The surface this antibody covers is a patch of beta strands and the charged C-terminal tail that runs out of them. It belongs to uS17, a small ribosomal subunit protein from the Patescibacteria group. Every structure and binding outcome here is computed rather than measured.

Here is the target: MKTFTGTVISLASQKTASVEVETSKIHPLYKKIVRRSKKFPCHLEDIKVNLGDKVLIQECRPVSKTKHFKVIEVIKQKEVRHS

And here is the starting Fv: VH: EVQLVESGGGLVQPGGSLRLSCAASGFTFYIYNMNWVRQAPGKGLEWVGEIYSKQKGYTTHYAESVKGRFTISRDDSKNSLYLQMNSLKTEDTAVYYCARLVGYSTISNGKPVNDDPWGQGTTVTVSS VL: DIVMTQTPLSLSVTPGQPASISCKSSQSLLDSDGDNDLNWVLQKPGQSPQRLIYEASNRSSGVPDRFSGSGSGTDFTLKISRVEAEDVGVYYCMQLGDNITFGQGTKLEIK

The predicted pose of the binder on its target:
Amino acid sequence: MKTFTGTVISLASQKTASVEVETSKIHPLYKKIVRRSKKFPCHLEDIKVNLGDKVLIQECRPVSKTKHFKVIEVIKQKEVRHS
Amino acid sequence: EVQLVESGGGLVQPGGSLRLSCAASGFTFYIYNMNWVRQAPGKGLEWVGEIYSKQKGYTTHYAESVKGRFTISRDDSKNSLYLQMNSLKTEDTAVYYCARLVGYSTISNGKPVNDDPWGQGTTVTVSS
Amino acid sequence: DIVMTQTPLSLSVTPGQPASISCKSSQSLLDSDGDNDLNWVLQKPGQSPQRLIYEASNRSSGVPDRFSGSGSGTDFTLKISRVEAEDVGVYYCMQLGDNITFGQGTKLEIK
């Protein structure tokens, strides 16, 4: 099953979070990095999220016509500096 | 259930090599940075190194005592962490732990989960 | 490397009495988010280490409330309000501000 990490940008309805997933792709003709984002409507089942949370989303059976992902984890992890 | 299980320890002569493995289960391995920590007999804990997650490009960092001799790698398709140890010295004798050291608060199924797991360790003995 | 200094290195406590362990870092552990990058870890006899406290003062899941952490910057304290027999082991402070380093450990025993 596909998974992505992203940021909660909207709590638009009762059991739905809008999650923004950023990707980087190399343009096939210009060989330059292109940064893109996509917004996924994600189902919330037995999980609480806040605006700005980093989350793991997983592909699931469609909950609705547009909702094919669910939030499975709120990600918190300290980034250790290495100088 | 979150588990980390180390393997590959043993007896090796100075100057030898050994490869340790750590099998992870019960969490989404590829999103977390992972660490090796060691403990010499009767001594305290010593950090060995860290490998970053896939999102951070798998970069690695090492304690000065092991730089150039040890290499950390991971295979996210196998939920596995590795430690390649070369040019081993008697002072490398220790129990080696894999650990997720840097998470702090995780919400799963409506419940907070903030345990940073450690494995049970695998013993490396470097002796003539 | 950031040097972590624990005191005392050994502590013998009567059950039900308080215990206190000090940890000092050679550099401030306060990060740009205002969090202290310091954890406390317990290794019980014959067991792997387990995290007790993160960010100086937050208890990990399942850690009894008799354990408390405090301090900021370079000076940190772990307190046990009433020591119990299951608290026996070695306590380490662990910094995450630059690389990862541990204090020498404090061995807690029941007398």

Numbering is sequential along each chain, with no antibody scheme applied. Binder residues are marked heavy or light, and unmarked residues are the target's. Each mutant is built on and compared with the best design so far, the reference.

We begin with heavy Y30L in CDR-H1, where the tyrosine grazes T3, F4 and L56. The predicted verdict is that binding worsens. The mutant cannot be placed reliably, and such faint contacts don't explain the loss.

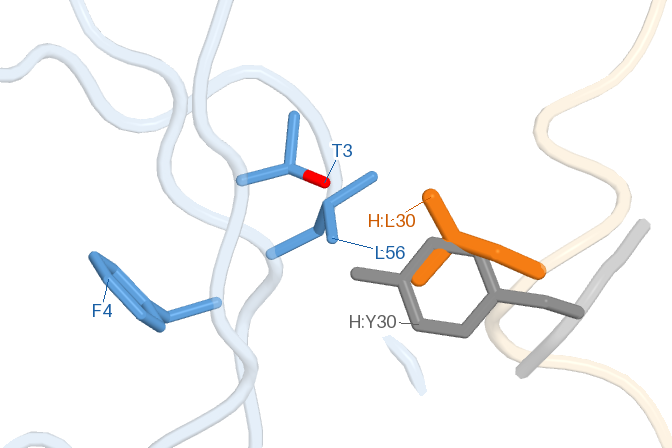
Heavy Y30L beside T3, F4 and L56, with the old side chain gray, the new one orange and target residues blue. Throughout, dashed lines are the polar contacts of just the one model drawn; some don't hold up in repeat predictions, and the text doesn't count them.

Heavy Y32 hydrogen-bonds to E73 and rests on Q77, while heavy T106, in CDR-H3, lies against E73. Introduce heavy Y32H and T106E, and predicted binding declines. No dependable pose emerges. A lost hydrogen bond or a new acid beside E73 could be responsible.

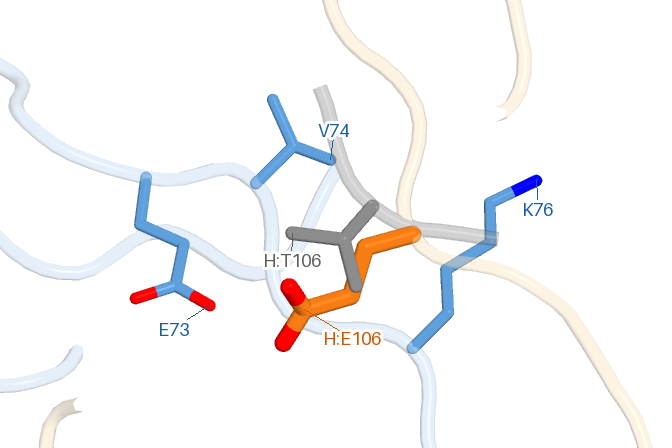
Heavy T106E near E73, V74 and K76, with the mutant laid onto the earlier pose.

Heavy V102D replaces a CDR-H3 valine that sits against Q77 and K78 and pairs backbones with K78. This mutant is expected to lose a great deal of affinity. Its pose is uncertain, but burying a carboxylate here may be costly, even beside a lysine.

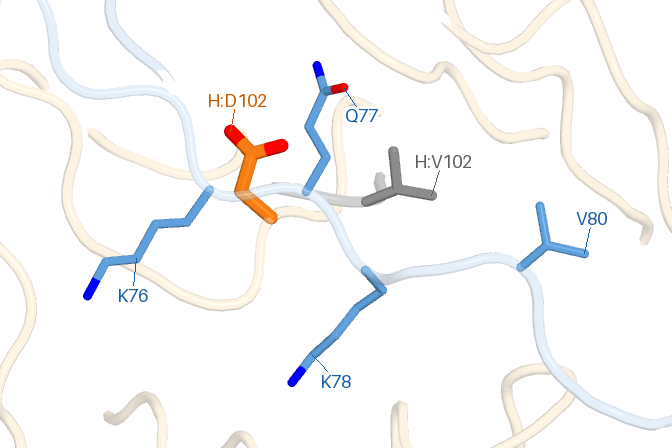
Heavy V102D with K76, Q77, K78 and V80.

Heavy N33, in CDR-H1, has a backbone hydrogen bond with Q77, and light D98, in CDR-L3, hydrogen-bonds to S83. Heavy N33Y with light D98Q makes modelled binding far weaker. The tyrosine may crowd the tail, but we have no trustworthy pose and cannot separate the swaps.

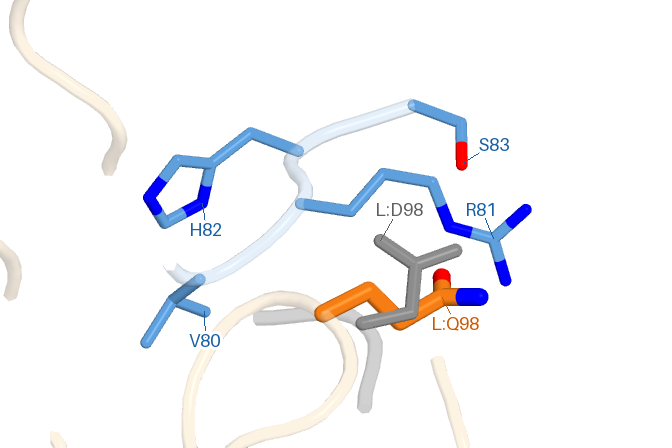
Light D98Q near V80 through S83, with the mutant laid onto the earlier pose.

Heavy S105D changes a CDR-H3 serine with no lasting target contact. With it in place, the target is predicted to be engaged about as well as before. The aspartate finds no partner either, which probably explains it, although heavy T106 now meets K76. Our reference is still the start.

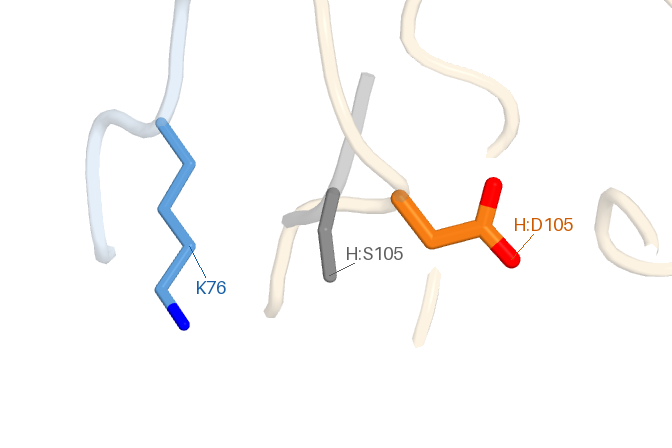
Heavy S105D near K76.

In CDR-H2, heavy Y52R replaces a tyrosine that hydrogen-bonds to the V80 backbone and leans on H82. Computed affinity is higher, and this becomes the reference. Arginine keeps the backbone bond and adds a salt bridge to E79, which heavy N33 and K56 now contact too. Pairing that acid is the likely benefit.

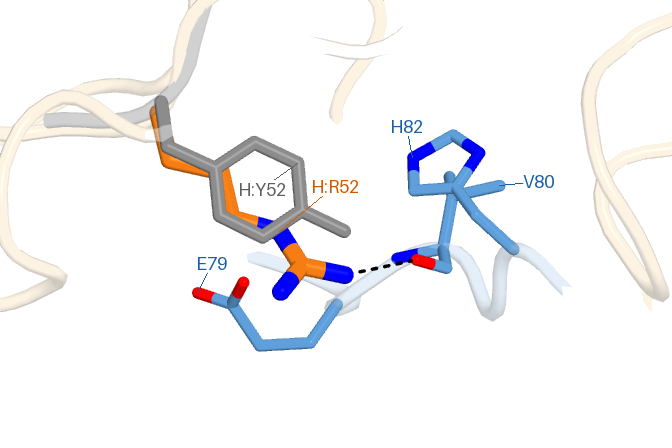
Heavy Y52R with E79, V80 and H82.

Now take heavy Q55E and Y104R. The CDR-H2 glutamine brushes T5, and the CDR-H3 tyrosine lies along K76, Q77 and K78, hydrogen-bonding to K78. The modelled verdict is improved binding, so both carry forward. The glutamate forms a salt bridge with K54, and heavy I107 pairs backbones with V74. The arginine stays against K76 and K78, close to the latter's like charge. The new bridge is a plausible cause, but neither swap is tested alone.

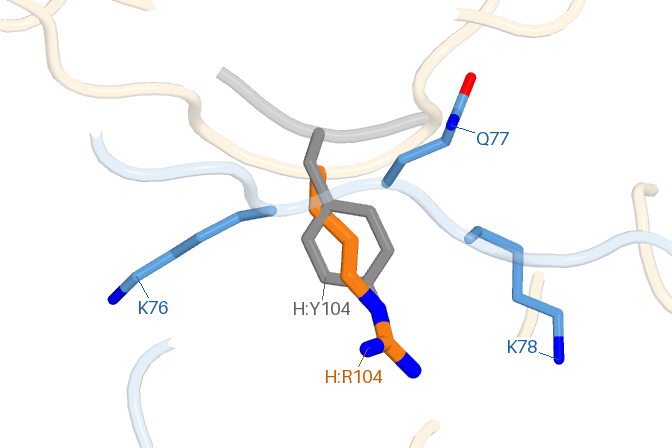
Heavy Y104R with K76, Q77 and K78.

In this reference, heavy Y30 hydrogen-bonds to T3. Introduce heavy Y30L here, and you get a decline in predicted binding. Leucine only skims T3, and among other shifts, CDR-H3 loses backbone bonds to V74 and K78. Both tests suggest that tyrosine offers something a purely aliphatic side chain cannot.

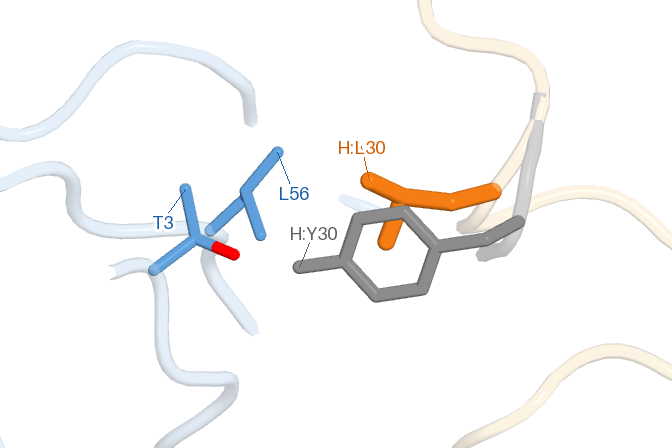
Heavy Y30L with T3 and L56.

Next come heavy N109Y, at a CDR-H3 position loosely touching D46, I47 and I72, and light I100M, at a CDR-L3 position resting on V80. The mutant is expected to keep roughly the reference's affinity, and is set aside. Tyrosine settles against I72 with a backbone hydrogen bond, and methionine stays on V80. Extra contacts need not bring a gain.

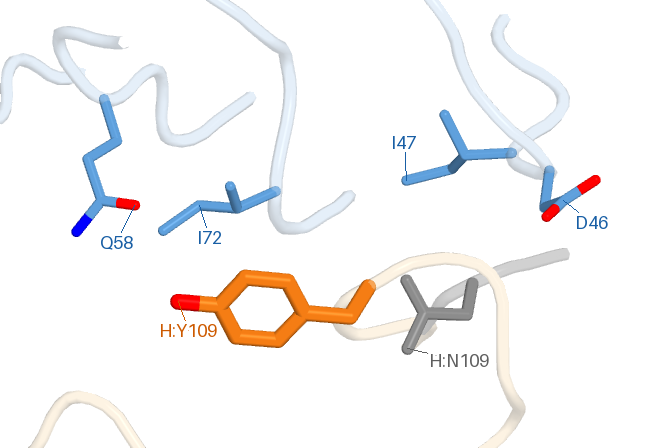
Heavy N109Y with D46, I47, Q58 and I72.

Heavy Y32 hydrogen-bonds to E73, and light D98 to S83. Combining heavy Y32I with light D98A makes computed binding much weaker. Isoleucine lies on Q77, and alanine hardly reaches V80 and R81. Losing polar contacts at both sites may be the cause, even though heavy T28 picks up a bond to E73.

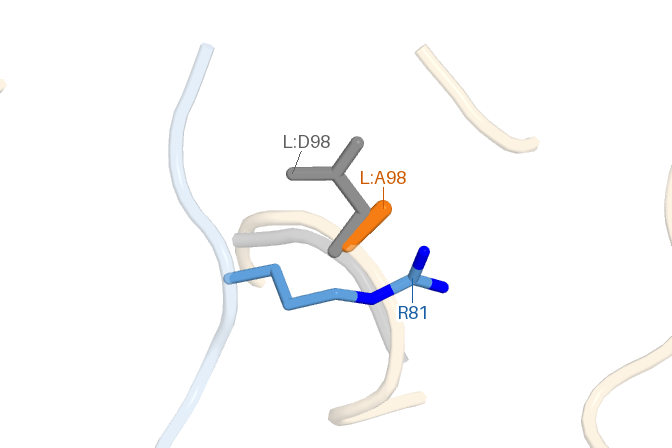
Light D98A near R81, with the old binder laid onto the new pose.

Heavy T28, in CDR-H1, touches L56, while light D37, in CDR-L1, forms a salt bridge with K78. With heavy T28W and light D37Q in place, the target is predicted to be engaged better, and both join the reference. Tryptophan spreads across T3, L56 and I72. Glutamine nearly lets go of K78, but light D33 and D35 bridge to it instead. Broader hydrophobic cover may be what helps, though the rearranged acids could too.

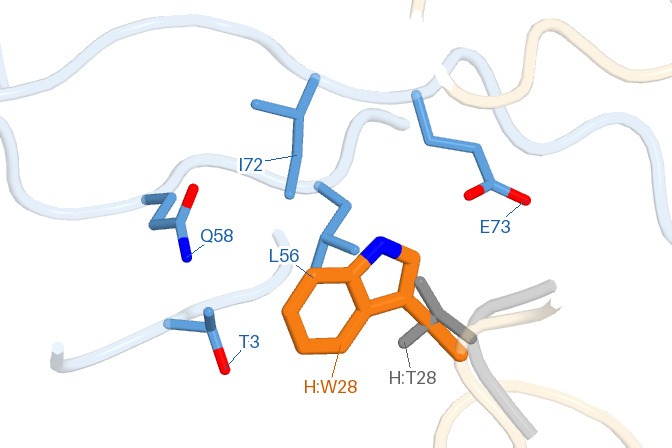
Heavy T28W with T3, L56, Q58, I72 and E73.

Light D98S replaces an aspartate that now bridges to R81 as well as bonding to S83. Modelled affinity is similar, and the reference stays. Serine only brushes the tail, while small contacts appear at H82 and D46. The aspartate therefore looks dispensable, which points suspicion, without proof, at the earlier heavy N33Y and Y32I swaps.

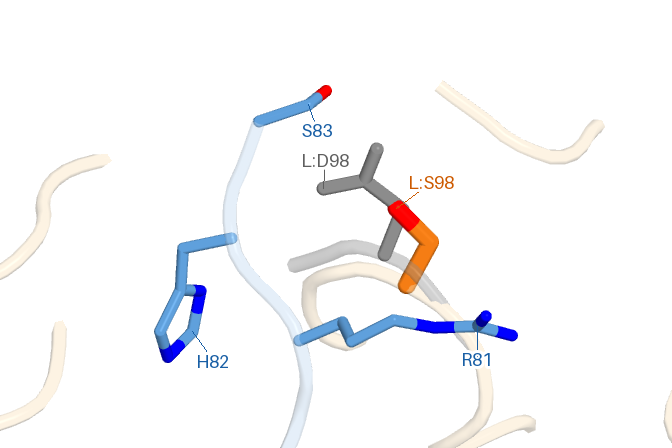
Light D98S with R81, H82 and S83.

Light D35Y exchanges one of the CDR-L1 acids paired with K78. The predicted verdict is steady binding, so the swap is not kept. Tyrosine makes no stable contact, but neighboring acids probably suffice for K78. Meanwhile, E79 switches its salt bridge from heavy R52 to heavy K56.

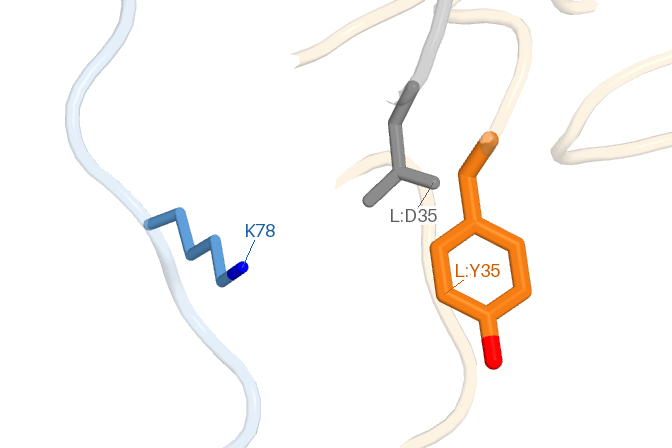
Light D35Y near K78.

Heavy W28 covers T3, L56 and I72, and heavy R104 rests on K76 near K78. Introduce heavy W28H and R104T, and computed binding falls. Histidine retains L56 and I72, and threonine retains K76 without the charge conflict. A more polar ring may suit the hydrophobic patch less well, but either swap could be responsible.

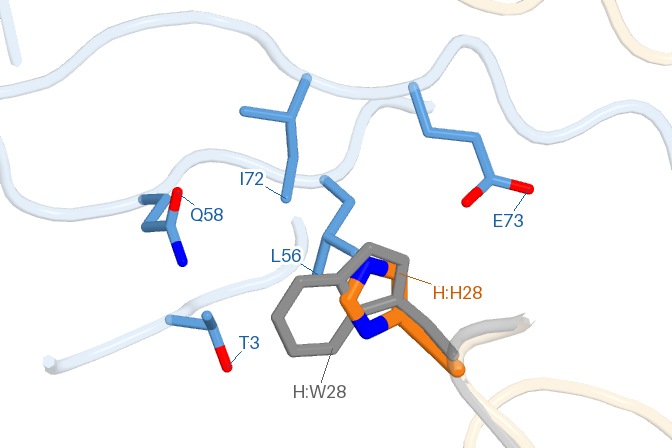
Heavy W28H with T3, L56, Q58, I72 and E73.

Heavy V102G and light D98R replace the valine on Q77 and the aspartate holding R81 and S83. This mutant is expected to lose affinity. Glycine pairs backbones with K78, arginine scarcely meets R81 and S83, and heavy I31 loses its bond to Q77. Lost valine packing or repulsion from R81 could account for it.

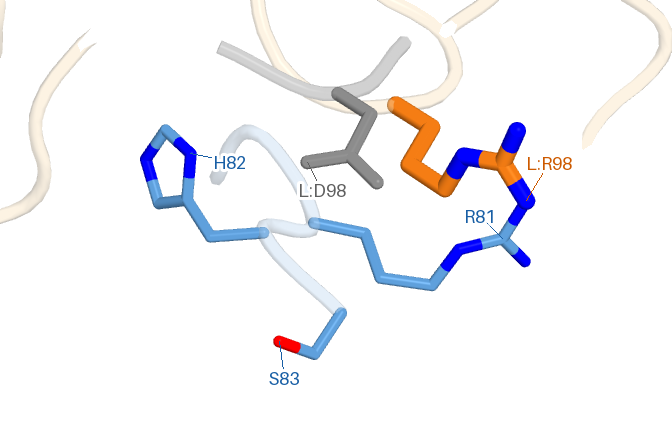
Light D98R with R81, H82 and S83.

Back at the tryptophan over T3, L56 and I72, heavy W28F makes predicted binding little different, and the reference stands. Phenylalanine gives up T3 but keeps L56 and I72, suggesting that those two are the ones worth covering.

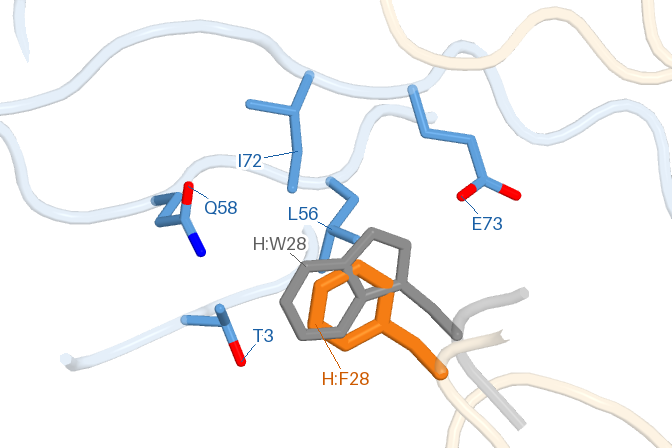
Heavy W28F with T3, L56, Q58, I72 and E73.

Heavy I107, in CDR-H3, nestles against I47 and V74. Light N99, in CDR-L3, pairs backbones with R81 and hydrogen-bonds to H82. With heavy I107S and light N99L in place, modelled engagement is far worse. Serine makes only glancing contacts. Leucine keeps the backbone pairing and touches H82, but that histidine loses its hydrogen bonds to light N99 and heavy E50, and its contact with heavy W47. Either disruption could drive the loss.

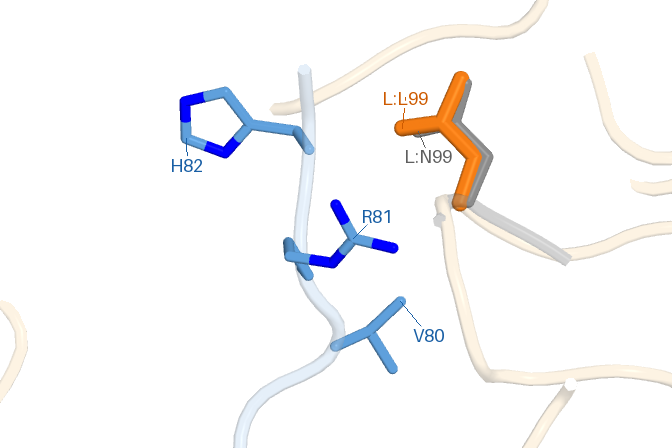
Light N99L with V80, R81 and H82.

The best design overall thus carries heavy T28W, Y52R, Q55E and Y104R, plus light D37Q. It is predicted to bind far better than the start, with moderate confidence in the modelled interface.

Here is its sequence: VH: EVQLVESGGGLVQPGGSLRLSCAASGFWFYIYNMNWVRQAPGKGLEWVGEIRSKEKGYTTHYAESVKGRFTISRDDSKNSLYLQMNSLKTEDTAVYYCARLVGRSTISNGKPVNDDPWGQGTTVTVSS VL: DIVMTQTPLSLSVTPGQPASISCKSSQSLLDSDGDNQLNWVLQKPGQSPQRLIYEASNRSSGVPDRFSGSGSGTDFTLKISRVEAEDVGVYYCMQLGDNITFGQGTKLEIK

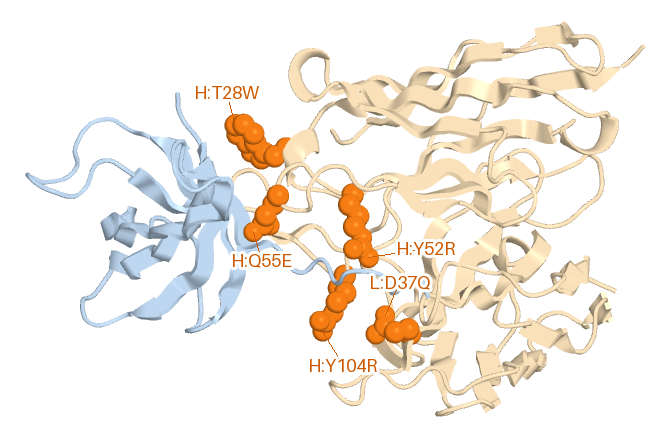
The whole final complex, with the target pale blue, the binder pale orange and side chains that differ from the start as orange spheres.

So what does this target want? On the strands, the predictions favor a large hydrophobic ring, tryptophan or phenylalanine, at heavy 28 over L56 and I72, and tyrosine at heavy 30 beside T3. Along the tail, they favor arginine at heavy 52 for E79, valine at heavy 102 against Q77, and a cluster of light-chain acids around K78, not all of which seem necessary.

Paired swaps give more tentative support to glutamate at heavy 55 facing K54, tyrosine at heavy 32 for E73, isoleucine at heavy 107 on I47 and V74, and asparagines at heavy 33 and light 99 to hydrogen-bond with the tail. Heavy 105 and 109 and light 35 and 100 tolerate the swaps tried, and light 98 accepts serine.

The predictions argue against an acid at heavy 102 and leucine at heavy 30. Less directly, they also argue against putting polar side chains on the hydrophobic patches or stripping the hydrogen bonds around H82.